Side-chain recognition between a minibinder and a TadE/TadG family protein

The target was a TadE/TadG family type IV pilus assembly protein from an unclassified Novosphingobium, possibly a single domain of it: MTMIMRLLRHLRRDQRGTMAIETALVAPVLLALSMGGYEASRIFARQTELQTAVAEAGDVAIAIKVDTSLERSKLRDRIKASTGLTDAEVTIANSYRCGADSSTVTSSTSCSGSQVITTYLEIHVTDTLNPMWSQLGFGDEVNFNVRRLVLVA

The starting design was an 82-residue minibinder: DPIEDFVVSFGKLKVELVDDVAEIIEELEESDDDEEAAEEAFAKKAEAIKEFIKNLMAALEDALEEDQEEFSDEEFLEELRQ

In silico complex, binder last:
Amino acid sequence: MTMIMRLLRHLRRDQRGTMAIETALVAPVLLALSMGGYEASRIFARQTELQTAVAEAGDVAIAIKVDTSLERSKLRDRIKASTGLTDAEVTIANSYRCGADSSTVTSSTSCSGSQVITTYLEIHVTDTLNPMWSQLGFGDEVNFNVRRLVLVA
Amino acid sequence: DPIEDFVVSFGKLKVELVDDVAEIIEELEESDDDEEAAEEAFAKKAEAIKEFIKNLMAALEDALEEDQEEFSDEEFLEELRQ
């Protein structure tokens, strides 16, 4: 603060000083705009990367009709290899649709005994990204939550 | 398209920030060579940047949520039709 005030005092003593102060006000704004655009691009790129990995895993799951825990483990390893995620960030589990419901449940026993049960494989990944502004205290981290259902039975 | 909607929102936030800073500069020029006016201008600029980042984050989070819904909805709907 003191060093900045001394510099401003010297610059404001003439016309060139006035223009220098105006430039000093604008330069941090341009940096904020550039960093905002860069961080936004990085965040969207990560979501696309996660969505691509999940979509590719879904295609594999359909092609080989993933059913066993070994097959699910190999699918998880494929996702981890392409994304760098941990085991905790990748969940592959069955999901069930009761009758003609518009949503799914985690257990087939939640369906009524007379409903047709449709079995899906749910591929779900999560991730967290800390943009520069969150490290500076201006906001929270960005959480990714990418999910897809794949018909298996 | 959520990403295109975000780009439009980002453009609006850029214009708002630039306009806010232009007003700050005009006020500083009207207040004669005063150290307190200059210090206030830098503080107002910092606040304008904080507001820009806050609004950018909100727009980004909205776009990410909508993008994920389109990713899930399209695949799920296609399977329901079979």

The binder laid two helices along an extended site. Target residues L25, P28, V29, L33, A40 and F44 formed a nonpolar helical face, bordered by W133 and F138. Farther along, Q47, Q51, V54 and A55 lay beside a strand containing N145 to R148. All structures and binding effects described here came from computation, with none measured experimentally. Each mutant was built on the incumbent, the best design up to that point, and compared with it.

V21A+E39K reduced predicted binding sharply. Binder V21, in the first helix, had rested against target V29, while E39, in the second, only grazed target M5. The mutant could not be placed on the target with confidence, so neither the smaller side chain nor the reversed charge could be singled out. The starting design remained the incumbent.

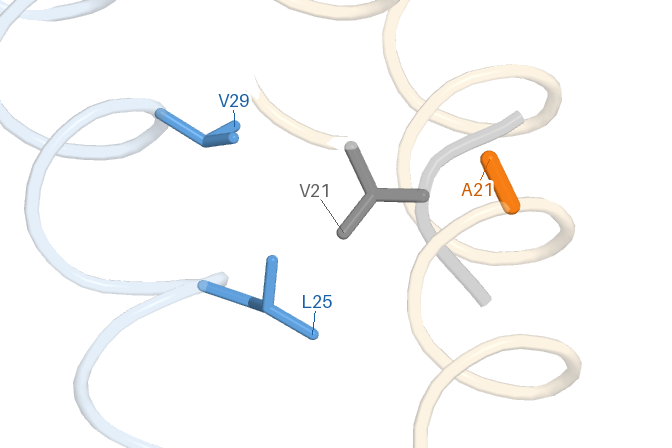
V21A laid onto the earlier pose near target L25 and V29, with the old side chain gray, the new one orange and target residues blue. Here and below, any dashes link polar atoms that lie close in one sampled model; the discussion ignores those that don't recur across predictions.

With F71L, computed binding went far down. The phenylalanine, in the binder's second helix, had contacted target Q51, V54, A55, V146 and R148, with a backbone hydrogen bond to R148. Leucine kept only Q51, and binder L64 and Q68 lost their hydrogen bonds to target Q47 and R147. A broad ring seemed to bridge the target's helix and strand in a way that leucine could not.

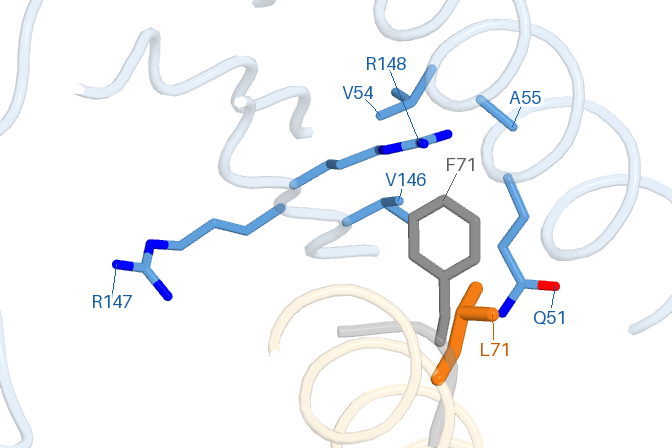
F71L beside target Q51, V54, A55 and V146 to R148.

K45L improved predicted binding and became the incumbent. Both side chains, on the second helix, lay against target L25 and P28, so the likely benefit was the removal of a charge from a nonpolar patch. Elsewhere, binder L60 picked up target W133, while binder I49 lost target V29.

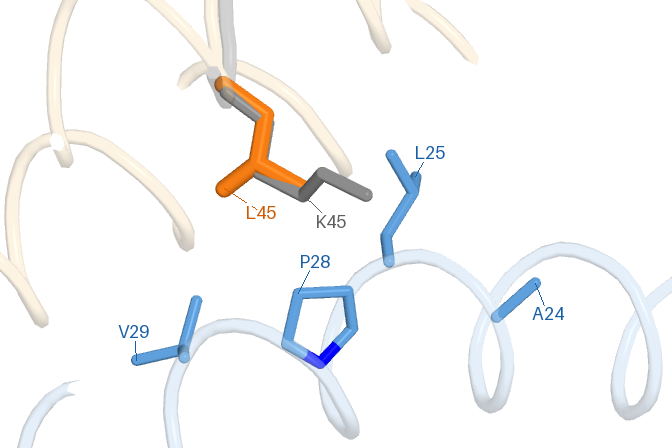
K45L beside target A24, L25, P28 and V29.

L60V left predicted binding essentially unchanged and was not kept. From the middle of the second helix, leucine had reached target A40, I43, F44 and W133. The shorter valine held only I43 and F44, which apparently sufficed.

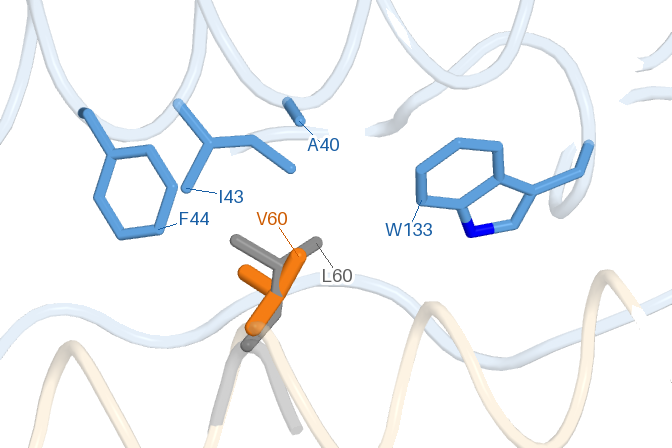
L60V beside target A40, I43, F44 and W133.

Computed binding went down with I3A+F71A. Near the start of the binder's first helix, A3 gave up isoleucine's contact with target F44. A71 scarcely reached target Q51 and R148, and binder L64 lost its hydrogen bond to target Q47. The decline was consistent with a need for the ring at 71, although either mutation could have contributed.

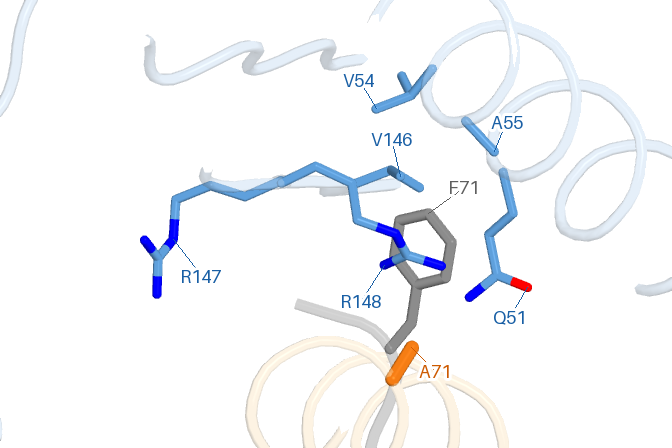
F71A beside target Q51, V54, A55 and V146 to R148.

D67E made no clear difference to predicted binding and was set aside. The binder's aspartate had hydrogen-bonded to target Q47 and Q51, whereas the longer glutamate only brushed them. Exposed hydrogen bonds compete with water, which may explain why losing these cost so little.

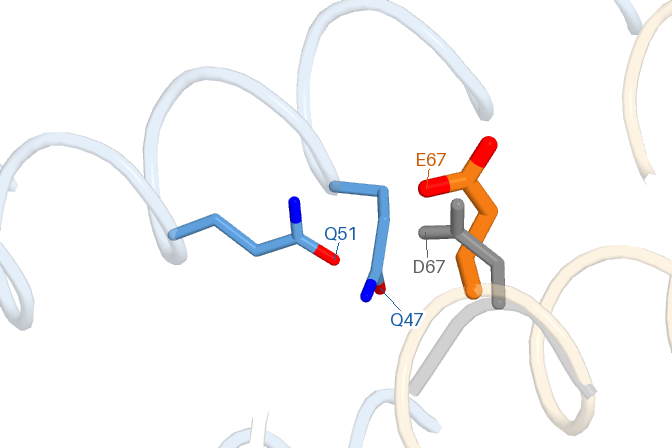
D67E beside target Q47 and Q51.

F71I reduced predicted binding. Like leucine, isoleucine retained only target Q51, and the binder's hydrogen bonds to target Q47 and R147 disappeared again. Binder Q68 found the backbone of target N145 instead, without making up the loss. Hydrophobicity alone did not appear sufficient at position 71.

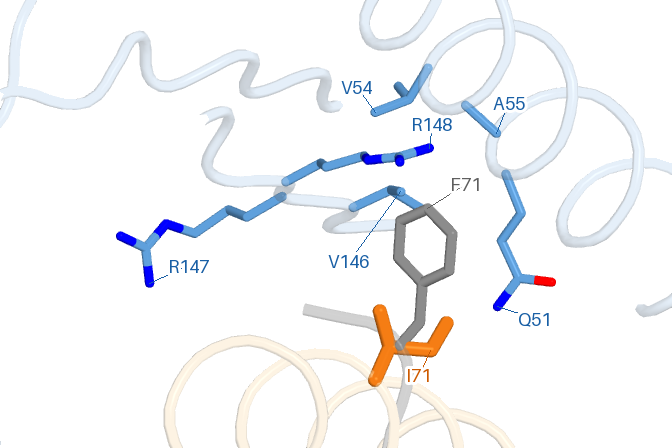
F71I beside target Q51, V54, A55 and V146 to R148.

For F71Y, computed binding stayed about level. Tyrosine preserved packing against target Q51, V146 and R148 and added hydrogen bonds to the backbone of Q51 and A55, though it no longer packed on V54. This supported a preference for an aromatic ring, with no net reward for the hydroxyl. K45L remained the incumbent.

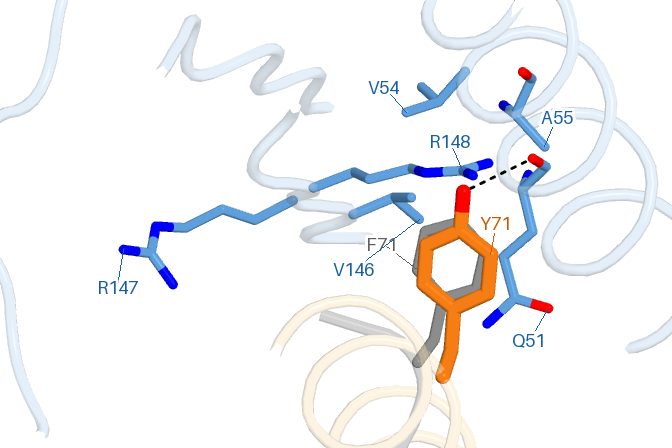
F71Y beside target Q51, V54, A55 and V146 to R148.

F42K+E75Y also left predicted binding unchanged and was not adopted. Early in the second helix, lysine abandoned the contacts that F42 had made with target A24 and L25. Near its far end, tyrosine packed against target R148 and V150, where glutamate had only skimmed the surface. A loss may have offset a gain, or both may have mattered little.

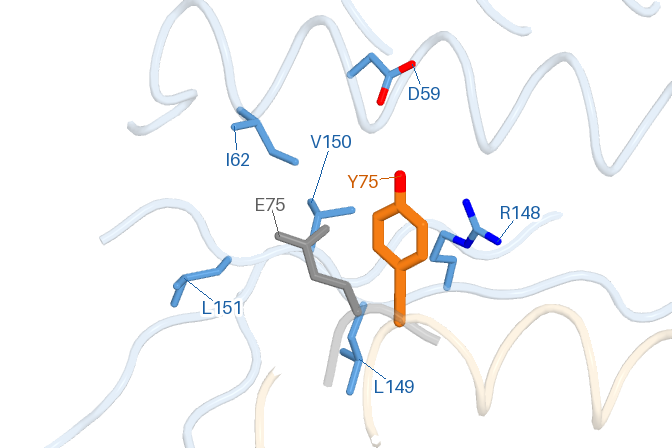
E75Y beside target D59, I62 and R148 to L151.

Predicted binding held steady with F42W+L80M, which was likewise dropped. Tryptophan kept target A24 and L25 and extended to P28, while methionine, near the binder's C terminus, lost leucine's contact with target R97. The larger ring fitted, but the pair brought no net benefit.

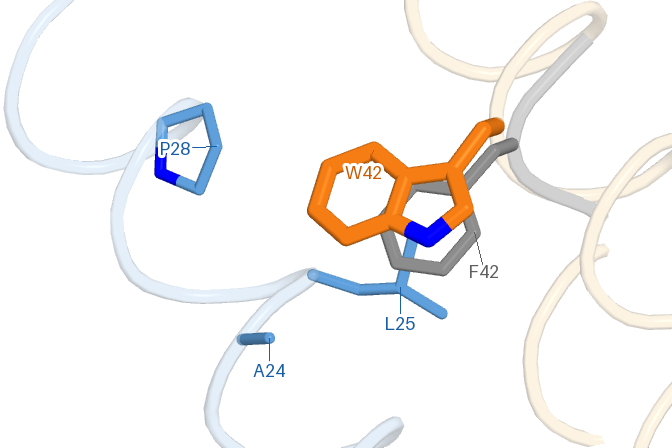
F42W beside target A24, L25 and P28.

K12E+L45A did not noticeably move computed binding, and the incumbent stood. Binder position 12 had no persistent target contact with either charge. Alanine at 45 lost target P28 and barely reached L25, while binder I49 regained target V29 and binder D33 hydrogen-bonded to target T18. Despite these accompanying changes, the result suggested that K45L had helped more by removing lysine than by supplying leucine's bulk.

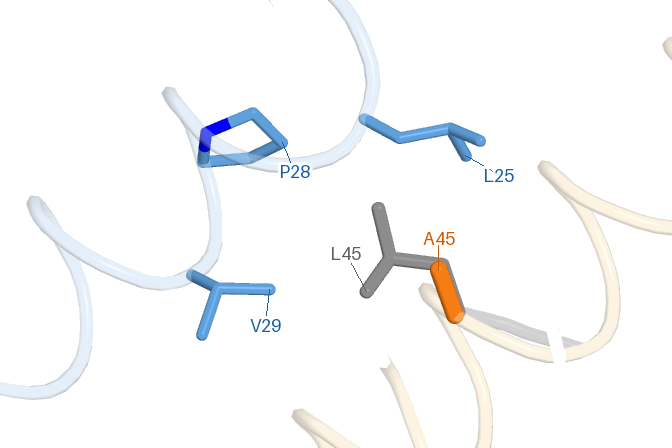
L45A beside target L25, P28 and V29.

Q68V reduced predicted binding. The binder's glutamine had lain along target N145 and V146 and hydrogen-bonded to the backbone of R147. Valine, short and without a polar side-chain group, made no lasting contact. The pose shifted, binder D67 lost its hydrogen bond to target Q47, and binder F71 left target V54 and A55. Glutamine probably helped hold this end of the helix against the strand.

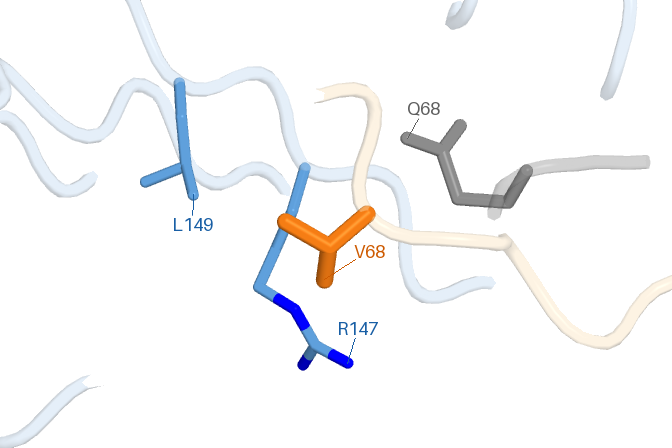
Q68V near target R147 and L149, with the old binder laid onto the new pose.

With F42I, predicted binding was unchanged, and the mutation was not kept. Isoleucine hardly touched target L25 and lost A24, both of which phenylalanine had covered. Together with the lysine and tryptophan mutants, this suggested that the ring at binder position 42 contributed little.

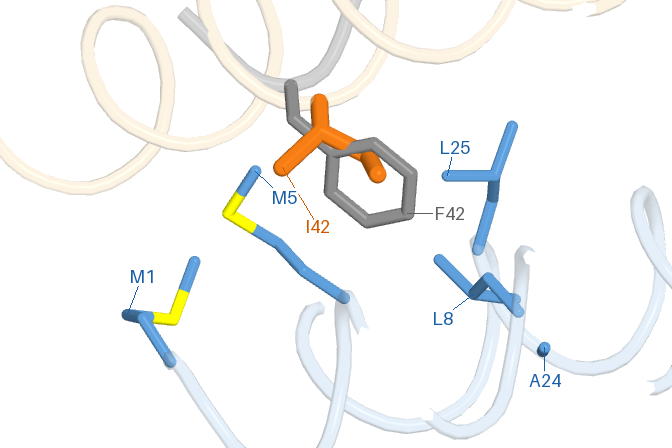
F42I beside target M1, M5, L8, A24 and L25.

F6R+F10M sent computed binding steeply down. In the first helix, binder F6 had covered target A40 and F44, and F10 had lain over G36 and G37. Arginine found no steady partner, methionine contacted F44 instead of the glycines, and binder I3 and L60 lost target F44 and W133, respectively. Glycines leave a shallow surface that suits a flat ring, and arginine is a poor match for nonpolar neighbors, but the two effects were not separated.

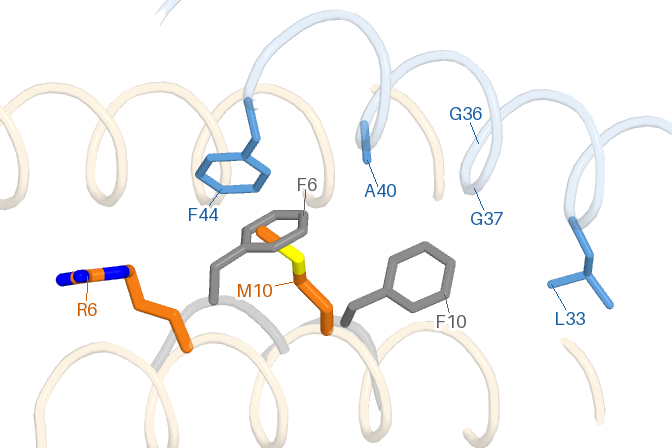
F6R+F10M beside target L33, G36, G37, A40 and F44.

D33Y+M57Q improved predicted binding and became the incumbent, with L45 retained. In the loop between the binder's helices, aspartate had only grazed target I21. Tyrosine packed against target T18 and E22 and hydrogen-bonded to E22, also removing a negative charge near that glutamate. In the second helix, methionine had packed against target W133 and V142. Glutamine instead hydrogen-bonded to W133 and the backbone of D140, and packed against D140. Both mutations supplied plausible polar pairings, but neither was tested alone.

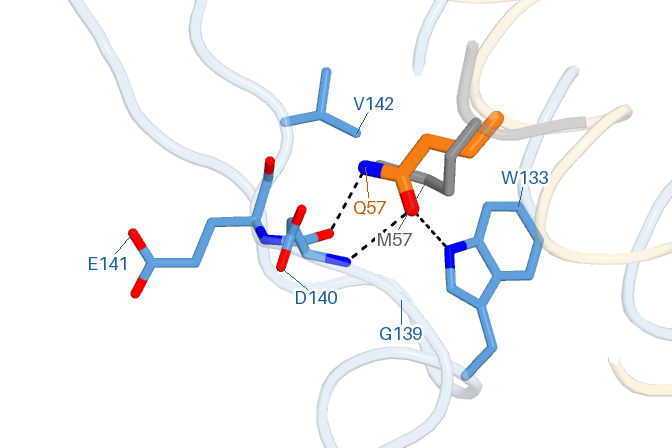
M57Q beside target W133 and G139 to V142.

A46Y left computed binding about where it was and was not carried forward. Alanine had made no regular target contact, and tyrosine reached the loop residue F138. Binder K50 and I53 already touched that target side chain, so further coverage may have had little to offer.

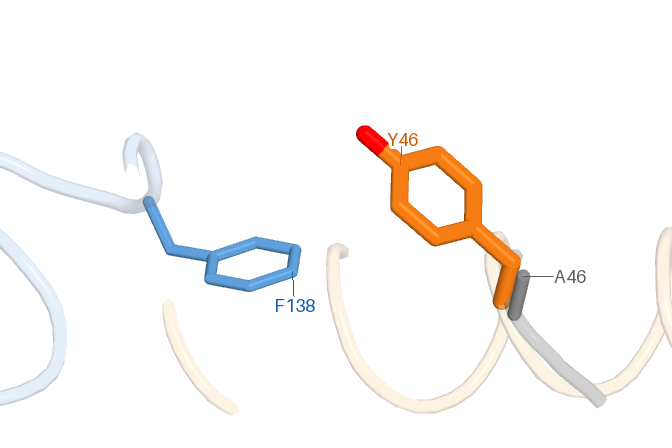
A46Y beside target F138.

F71Y, repeated on the new incumbent, again left predicted binding unchanged, and phenylalanine stayed. Tyrosine packed against target Q51 and hydrogen-bonded to its backbone but lost V54, A55, V146 and R148, while binder Q68 gained a hydrogen bond to target Q51. The contacts did not fully explain why this was tolerated when leucine and isoleucine, also confined to Q51, were not.

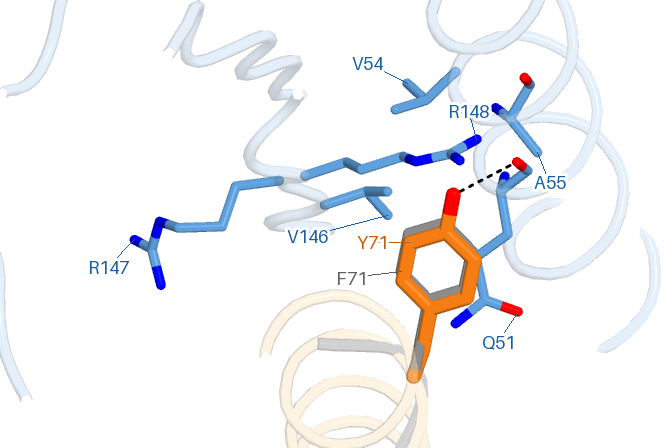
F71Y on the new incumbent, beside target Q51, V54, A55 and V146 to R148.

The best design overall carried D33Y+K45L+M57Q, with a confidently modelled interface and improved predicted binding relative to the start: DPIEDFVVSFGKLKVELVDDVAEIIEELEESDYDEEAAEEAFAKLAEAIKEFIKNLQAALEDALEEDQEEFSDEEFLEELRQ

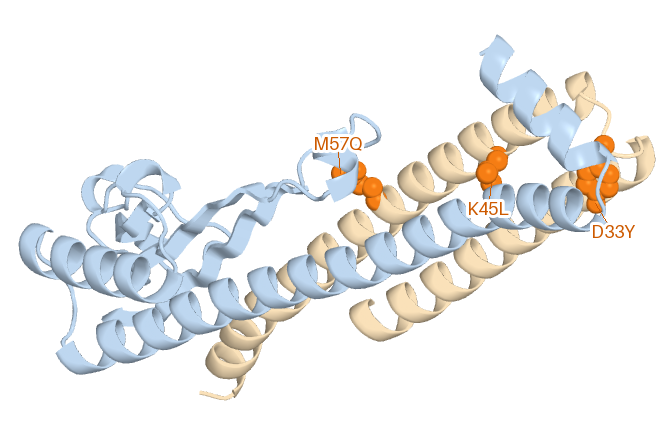
The final complex, with the target pale blue, the binder pale orange and side chains that differ from the start as orange spheres.

The predictions favored an aromatic residue, phenylalanine or tyrosine, at binder position 71, between the target's Q51 helix and R148 strand, and a glutamine at 68 able to reach the strand's backbone. They also favored keeping F6 and F10 together over the target surface from G36 to F44, and a nonpolar residue in place of lysine at 45, facing target L25 and P28. Y33 near target E22 and Q57 near target W133 and D140 were favored as a pair. Binder positions 42, 46, 60 and 67 tolerated the substitutions tried, and extra contacts alone did not ensure a predicted gain. The changes to avoid were aliphatic side chains at 71, valine at 68, and the combinations F6R+F10M and V21A+E39K.